Engineer: The target is a PemK/MazF family toxin from a type II toxin-antitoxin system of Lactobacillaceae.

Target sequence: MVAPKQGDIIRIDAEPHAGREEGGHNPQSGNIQRPAIVISNNAYNQKTGLVICMPLTHDLKKDNRGLYYRLPDISSGLSGSVVTFQMPNYDFSGRNGKIVGHVSDKDLDNLLSKAYQILDKR

Starting nanobody: QVQLQESGGGLVQAGGSLRLSCAASGSSIRYYEVGWYRQAPGKQREFVAISLVKDTNYAGSVKGRFTISRDNAKNTVYLQMNSLEPEDTAVYYCNVKTMFGEYWGQGTQVTVSA

This is the structural model for those sequences.
Amino acid sequence: MVAPKQGDIIRIDAEPHAGREEGGHNPQSGNIQRPAIVISNNAYNQKTGLVICMPLTHDLKKDNRGLYYRLPDISSGLSGSVVTFQMPNYDFSGRNGKIVGHVSDKDLDNLLSKAYQILDKR
Amino acid sequence: QVQLQESGGGLVQAGGSLRLSCAASGSSIRYYEVGWYRQAPGKQREFVAISLVKDTNYAGSVKGRFTISRDNAKNTVYLQMNSLEPEDTAVYYCNVKTMFGEYWGQGTQVTVSA
């Protein structure tokens, strides 16, 4: 059983979801796996079998620099906006997770900065 | 939410050095974009340097002479200014940008005499 690493790009079953949560529902083809970026560290992922991740959306949304982070086209062929204000905690194998790529160290550093700003105690 | 206080400005001769400090309170700046800007009399405020996590970027006019750094234990941002020129004369402002807002200090005067 291979646990994903921090910064891995994964596809994972995101249903069921509620409200504003990013899910995997596609009315044309049924449920599809949601691309996401693993932000939890390697020790956490290995020890728990879980991941904390930020969903990737294909919509190229532009807002204030704080809420969406545009991920450039990378070697995996994935692009879009990272939903940096959502950090679901998923059972990787239980949600049929697949590793499909990895973000740059620079992008990972920026995504982790967003996670920390949300959790900042002040 | 973030309060910023600059210090370390003053009068220095051309070719000299100064180190500016920016003490932050109200929140840790460890995870935020921090920067220095400056404004000379009669001119618009201009970018000097920024730091986000490990990344730094500098205005072309100061690259190689100025260095931005942080001390997370003191919640303080620094600007080391070397090889100062009269054209560096300005009020220098500390800036912190977050997902939820942007914060400025009151500024510290730097004057470089020929």
């Amino acid at each position: 059983m291979v646990a994903p690493k921090q910064g891995d790009i994964i596809r994972i079953d995101a249903e069921p979801h509620a409200g504003r949560e990013e899910g995997g529902h596609n009315p044309q083809s049924g449920n599809i796996q949601r691309p996401a970026i693993v932000i939890s560290n390697n020790a956490y992922n290995q020890k728990t079998g879980l991941v904390i991740c930020m969903p990737l959306t294909h919509d190229l949304k532009k807002d204030n620099r704080g809420l969406y982070y545009r991920l450039p086209d990378i070697s995996s062929g994935l692009s879009g906006s990272v939903v940096t204000f959502q950090m679901p905690n998923y059972d990787f194998s239980g949600r049929n997770g697949k590793i499909v790529g990895h973000v740059s160290d620079k992008d990972l550093d920026n995504l982790l900065s967003k996670a920390y700003q949300i959790l900042d105690k002040r | 939410q973030v309060q910023l206080q600059e210090s370390g400005g003053g009068l220095v001769q051309a070719g000299g050095s100064l180190r500016l400090s920016c003490a932050a309170s109200g929140s840790s700046i460890r995870y935020y974009e921090v920067g220095w800007y400056r404004q000379a009399p009669g001119k618009q405020r201009e970018f000097v340097a920024i730091s986000l996590v490990k990344d730094t970027n500098y205005a072309g006019s100061v690259k190689g002479r100025f260095t931005i750094s942080r001390d997370n234990a003191k919640n303080t941002v620094y600007l080391q200014m070397n090889s100062l020129e009269p054209e560096d004369t300005a009020v220098y402002y500390c800036n912190v940008k977050t997902m939820f807002g942007e914060y400025w200090g009151q500024g510290t005067q730097v004057t470089v005499s020929a």

Analyst: Every structure and outcome here comes from a computer prediction rather than a laboratory measurement.

Engineer: Numbering sequentially along each chain, the first round is S27K in the binder's CDR1. What happens?

Analyst: S27 has no contacts to describe, since the starting design cannot be placed reliably. With lysine, computed binding goes up, making this the current lead. K27 hydrogen-bonds to the backbone of target K121, so its longer reach may supply an anchor.

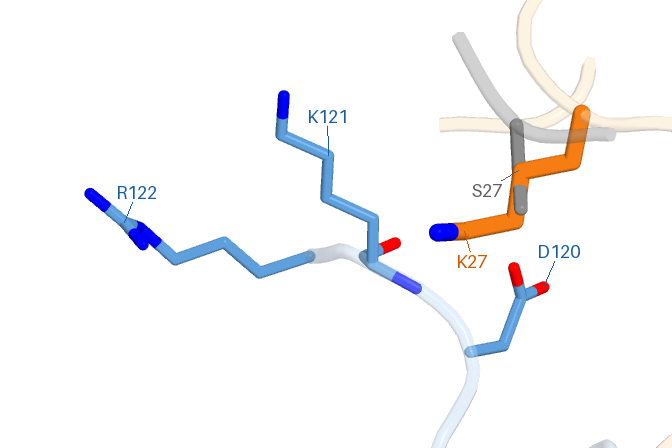
S27K beside target D120, K121 and R122, with the old side chain gray, the new one orange and target residues blue. In every panel, a dashed line is a polar contact in that particular model; the text goes by what most predictions agree on, which may be fewer bonds.

Engineer: What about K97R, T98W and E102D in CDR3?

Analyst: Beforehand, only T98 touches the target, grazing Q117. The modelled interface improves, and all three carry forward. R97 rests against target N64, though near the like-charged R65. W98 lies against target Q117, while target R65 forms a salt bridge with D102 and backbone hydrogen bonds with binder W98 and G101. Binder E33 also pairs with target K114. The wider contact probably helps, but no substitution can be credited alone.

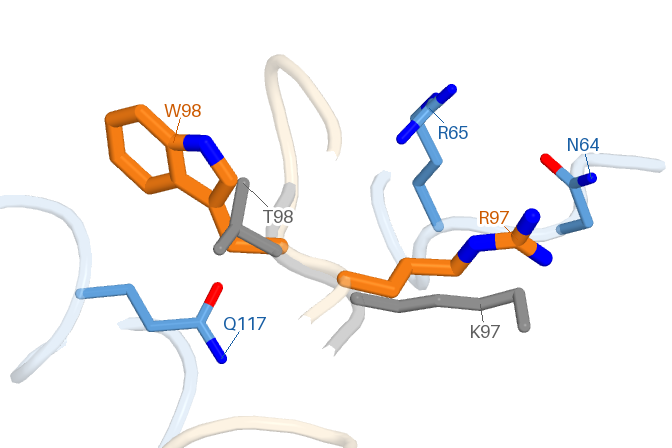
T98W and K97R with target N64, R65 and Q117.

Engineer: And Y31F in CDR1?

Analyst: Y31 sits against S113 and Y116 on the target's helix, with a backbone hydrogen bond to Q117. The ranking is essentially unchanged, so the current lead stays. F31 makes the same contacts, suggesting the hydroxyl is dispensable.

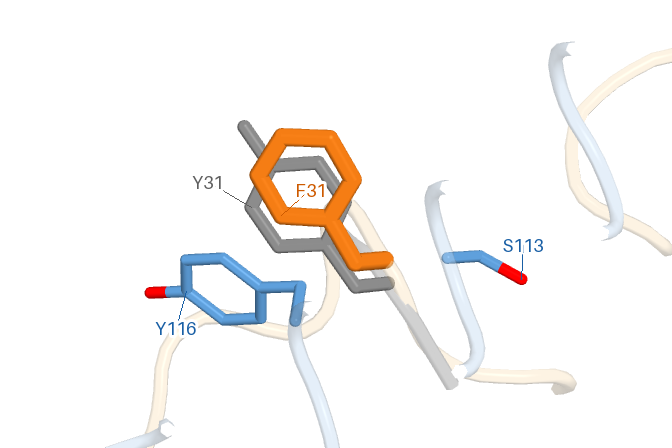
Y31F with target S113 and Y116.

Engineer: What does K54G do in CDR2?

Analyst: K54 lies against target D109 and forms a salt bridge with it. The variant ranks better and becomes the current lead. G54 only brushes target K106, but binder V53 now meets target D109 and N110, with a backbone hydrogen bond to the latter. Glycine may let the loop settle against the target, outweighing the lost charge pair.

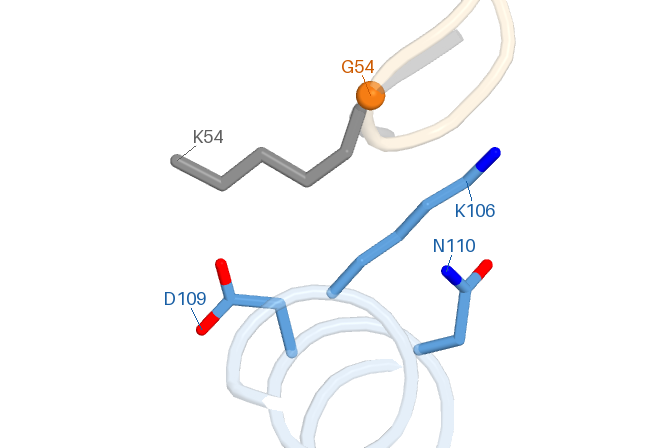
K54G with target K106, D109 and N110.

Engineer: How about S28E and Y32F in CDR1, with V53L?

Analyst: S28 has no stable partner, Y32 touches target Q117 and hydrogen-bonds to D120, and V53 holds its new contacts. Computed binding goes down sharply. E28 finds no partner, F32 loses the D120 bond, and L53 reaches target S113 but loses the N110 bond. Binder K27 and E33 also release target K121 and K114, respectively. The lost polar links probably matter, though the blame cannot be divided.

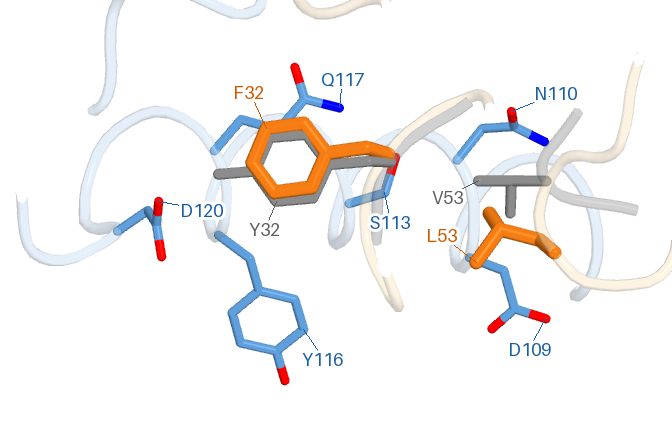
V53L and Y32F with target D109, N110, S113, Y116, Q117 and D120.

Engineer: And Y31F again, now alongside G54?

Analyst: Y31 still touches target S113, Y116 and Q117. Computed binding holds level, and the current lead keeps tyrosine. Phenylalanine preserves those contacts, so the ring again seems sufficient.

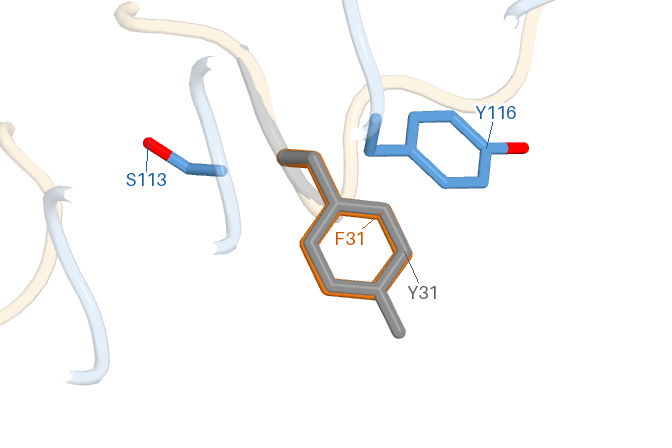
Y31F beside target S113 and Y116.

Engineer: What follows from K27S, M99I and D102E?

Analyst: K27 pairs with target D120 and bonds to K121, while D102 pairs with target R65. M99 in CDR3 nestles among target L67, T84, F85, K114, Q117 and I118. By the model, this variant is far less likely to bind. It has no reliable placement, so there are no new contacts to read. Losing the lysine anchor or replacing flexible methionine with branched isoleucine could contribute.

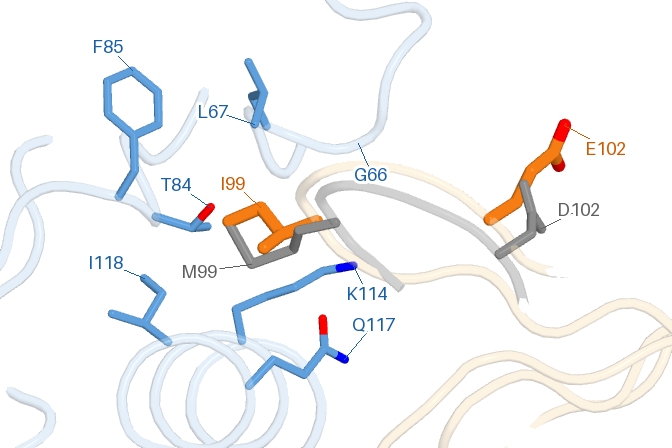
M99I and D102E with target G66, L67, T84, F85, K114, Q117 and I118.

Engineer: What about Y32T alone?

Analyst: Y32 has its ring against target Q117 and a hydrogen bond to D120. The modelled interface deteriorates badly. T32 makes no lasting contact, binder K27 loses target D120 and K121, and binder E33 loses target K114. Threonine is probably too short to replace a tyrosine that also steadies its neighbours.

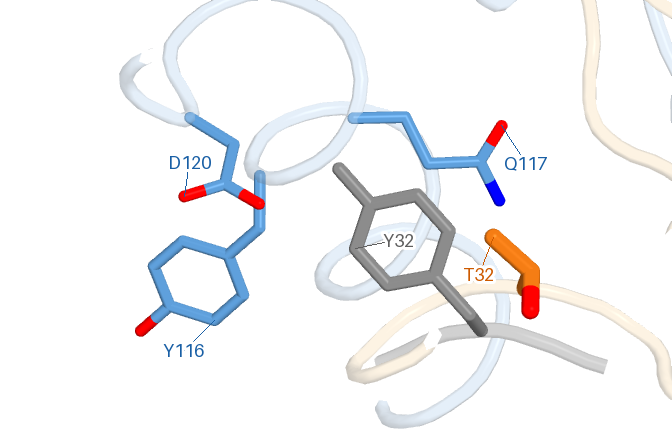
Y32T with target Y116, Q117 and D120.

Engineer: How do V53H, R97W and F100Y fare?

Analyst: V53 touches target D109 and N110, R97 hydrogen-bonds to the backbone of target N64, and F100 in CDR3 leans on target L67. The combination ranks far worse. H53 contacts target Y69, N110 and K114, W97 only skims target N64 and R65, and Y100 keeps L67. Binder M99 gains target G66 but loses T84, F85 and Q117, so the bulkier residues may together unseat it.

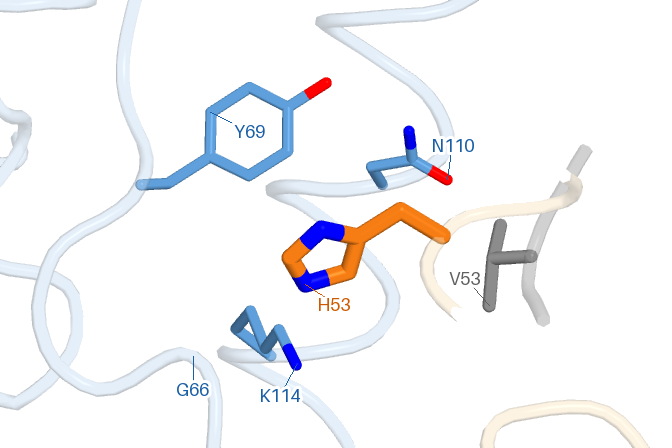
V53H with target G66, Y69, N110 and K114, the old binder laid onto the new pose.

Engineer: And K27S with R97N and M99I?

Analyst: K27 holds target D120 and K121, R97 touches target N64, and M99 fills its largely hydrophobic patch. Computed binding falls steeply, and no dependable arrangement emerges. K27S and M99I also appear together in the earlier unplaced variant, which casts suspicion on them without separating their effects.

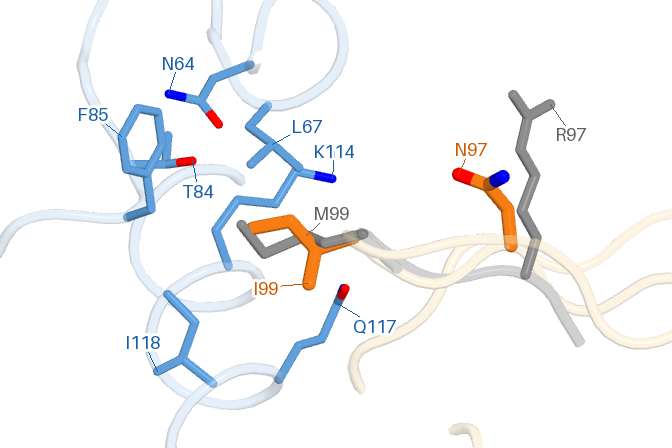
M99I and R97N with target N64, L67, T84, F85, K114, Q117 and I118.

Engineer: What about Y31F and E33G in CDR1, plus V53D?

Analyst: Y31 rests on target S113 and Y116, E33 pairs with target K114, and V53 touches target D109 and N110. This design is more likely to bind, by the model, and becomes the current lead. F31 keeps the ring contacts and G33 has no steady partner. D53 takes over the K114 salt bridge, touches target Y69 and retains the N110 backbone bond. CDR2 may be the better place for that negative charge, though no round isolates the move.

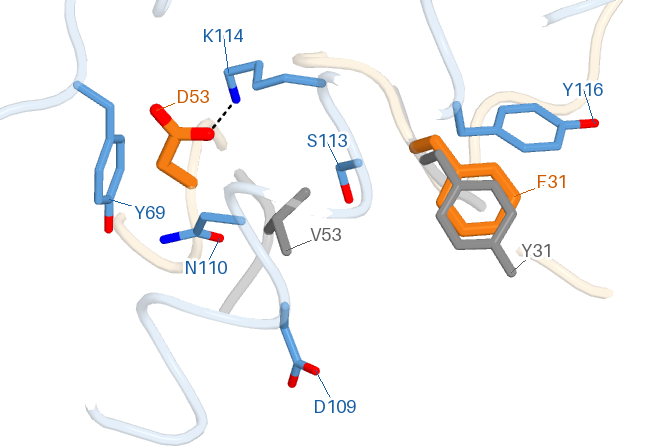
V53D and Y31F with target Y69, D109, N110, S113, K114 and Y116.

Engineer: What happens with F31M, Y32E and F100L?

Analyst: F31 contacts target S113, Y116 and Q117, Y32 target Q117 and D120, and F100 target L67. The variant ranks worse. M31 stays on the helix, E32 pairs with target R122 but sits near the negative D120, and L100 merely grazes target R65. Binder L52 and W98 gain contacts, but K27 loses its bond to target K121 and D53 no longer rests against target N110. Charge repulsion and lost ring contacts plausibly outweigh the gains.

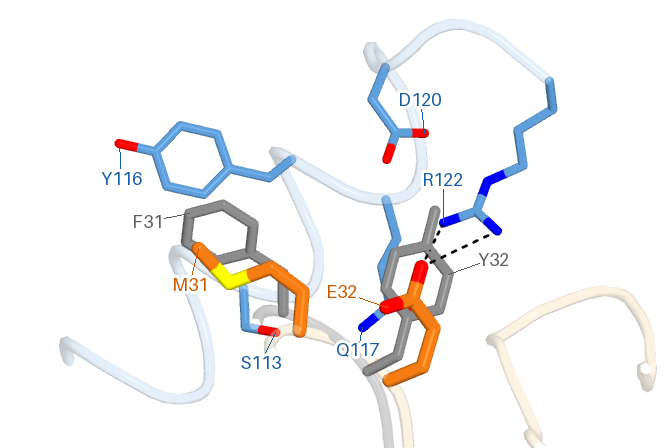
F31M and Y32E with target S113, Y116, Q117, D120 and R122.

Engineer: And D53N and D55E in CDR2, with M99P?

Analyst: D53 and D55 pair with target K114 and K106, respectively, and M99 occupies its patch with a backbone bond to target Q117. The modelled interface deteriorates severely. The binder sits differently, with N53 at target H102, E55 at target K5, and P99 against target I9, P35, L56 and I74. Proline's constrained backbone and the lost charge at 53 may both undermine the earlier fit.

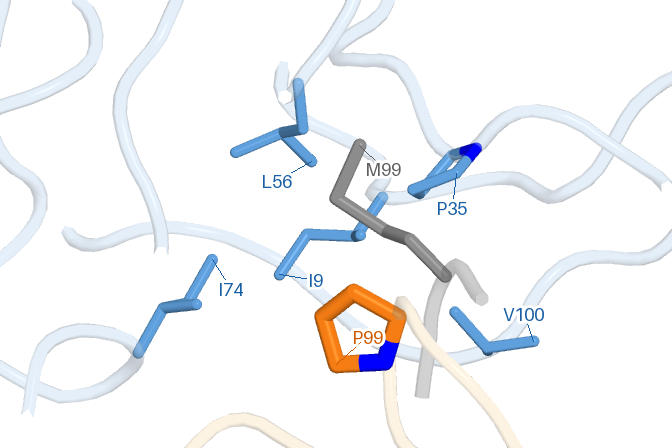
M99P with target I9, P35, L56, I74 and V100, the old binder laid onto the new pose.

Engineer: What does N57T do in CDR2?

Analyst: N57 has no consistent contact with the target. The ranking stays about level, and the current lead stands. T57 finds no partner either, probably because this position lies outside the interface.

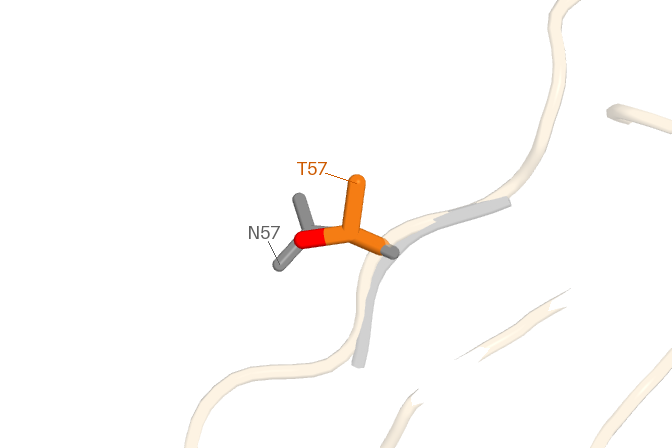
N57T, with no target residue near enough to draw.

Engineer: How about F31L, L52K and D102T?

Analyst: F31 lies against target S113 and Y116, L52 in CDR2 brushes target N64, and D102 pairs with target R65. The model rates this variant much less likely to bind and cannot place it reliably. Losing a ring and a salt bridge while adding positive charge near R65 could explain that, but no contacts are available to confirm it.

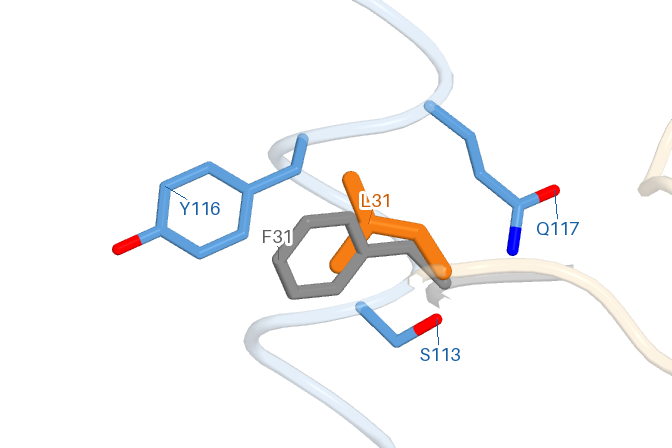
F31L with target S113, Y116 and Q117.

Engineer: And D55N alone?

Analyst: D55 forms a salt bridge with target K106. Computed binding is about the same, so the current lead keeps aspartate. N55 hydrogen-bonds to that lysine, and binder R97 gains contact with target N64. A neutral polar partner seems adequate here.

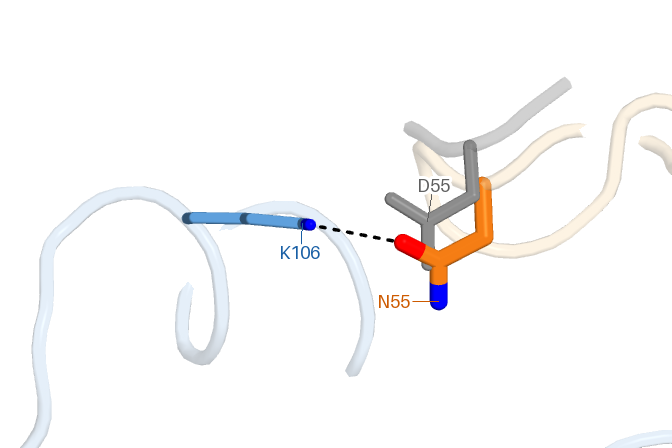
D55N with target K106.

Engineer: What about Y32S?

Analyst: Y32 still rests on target Q117 and bonds to D120. This substitution ranks far worse. S32 has no lasting contact, and binder K27 loses its bond to target K121, although binder F31 gains contacts with target S113 and Q117. Like threonine, serine apparently lacks the reach to do tyrosine's job.

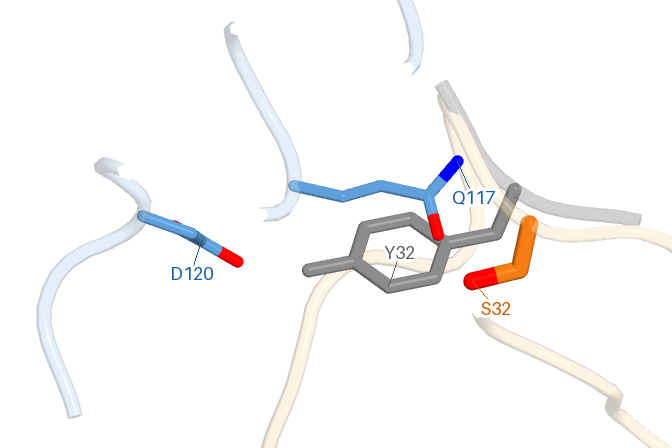
Y32S with target Q117 and D120.

Engineer: Which design is best overall?

Analyst: The one carrying S27K, Y31F, E33G, V53D, K54G, K97R, T98W and E102D. It ranks far better than the start, with moderate confidence in its predicted interface.

Final sequence: QVQLQESGGGLVQAGGSLRLSCAASGKSIRFYGVGWYRQAPGKQREFVAISLDGDTNYAGSVKGRFTISRDNAKNTVYLQMNSLEPEDTAVYYCNVRWMFGDYWGQGTQVTVSA

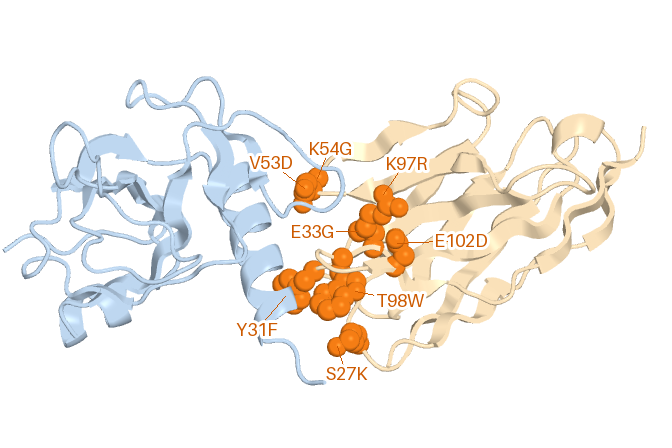
The whole final complex, with the target pale blue, the binder pale orange and side chains that differ from the start as orange spheres.

Engineer: What does this target want from a binder?

Analyst: In CDR1, the predictions favor lysine at 27 for target D120 and K121, an aromatic ring at 31 for target S113 and Y116, and tyrosine at 32 for target Q117 and D120. In CDR2, they favor aspartate at 53 facing target K114, glycine at 54, and aspartate or asparagine at 55 facing target K106. In CDR3, they favor tryptophan at 98 against target Q117, methionine at 99 among target L67, F85 and I118, phenylalanine at 100 on target L67, and aspartate at 102 for target R65. The preferences at 53 and in CDR3 are less certain, since they rest on grouped substitutions.

The clearest thing to avoid is a small residue at binder position 32. The predictions also disfavor the combinations that remove K27, put isoleucine or proline at 99, or put leucine or histidine at 53.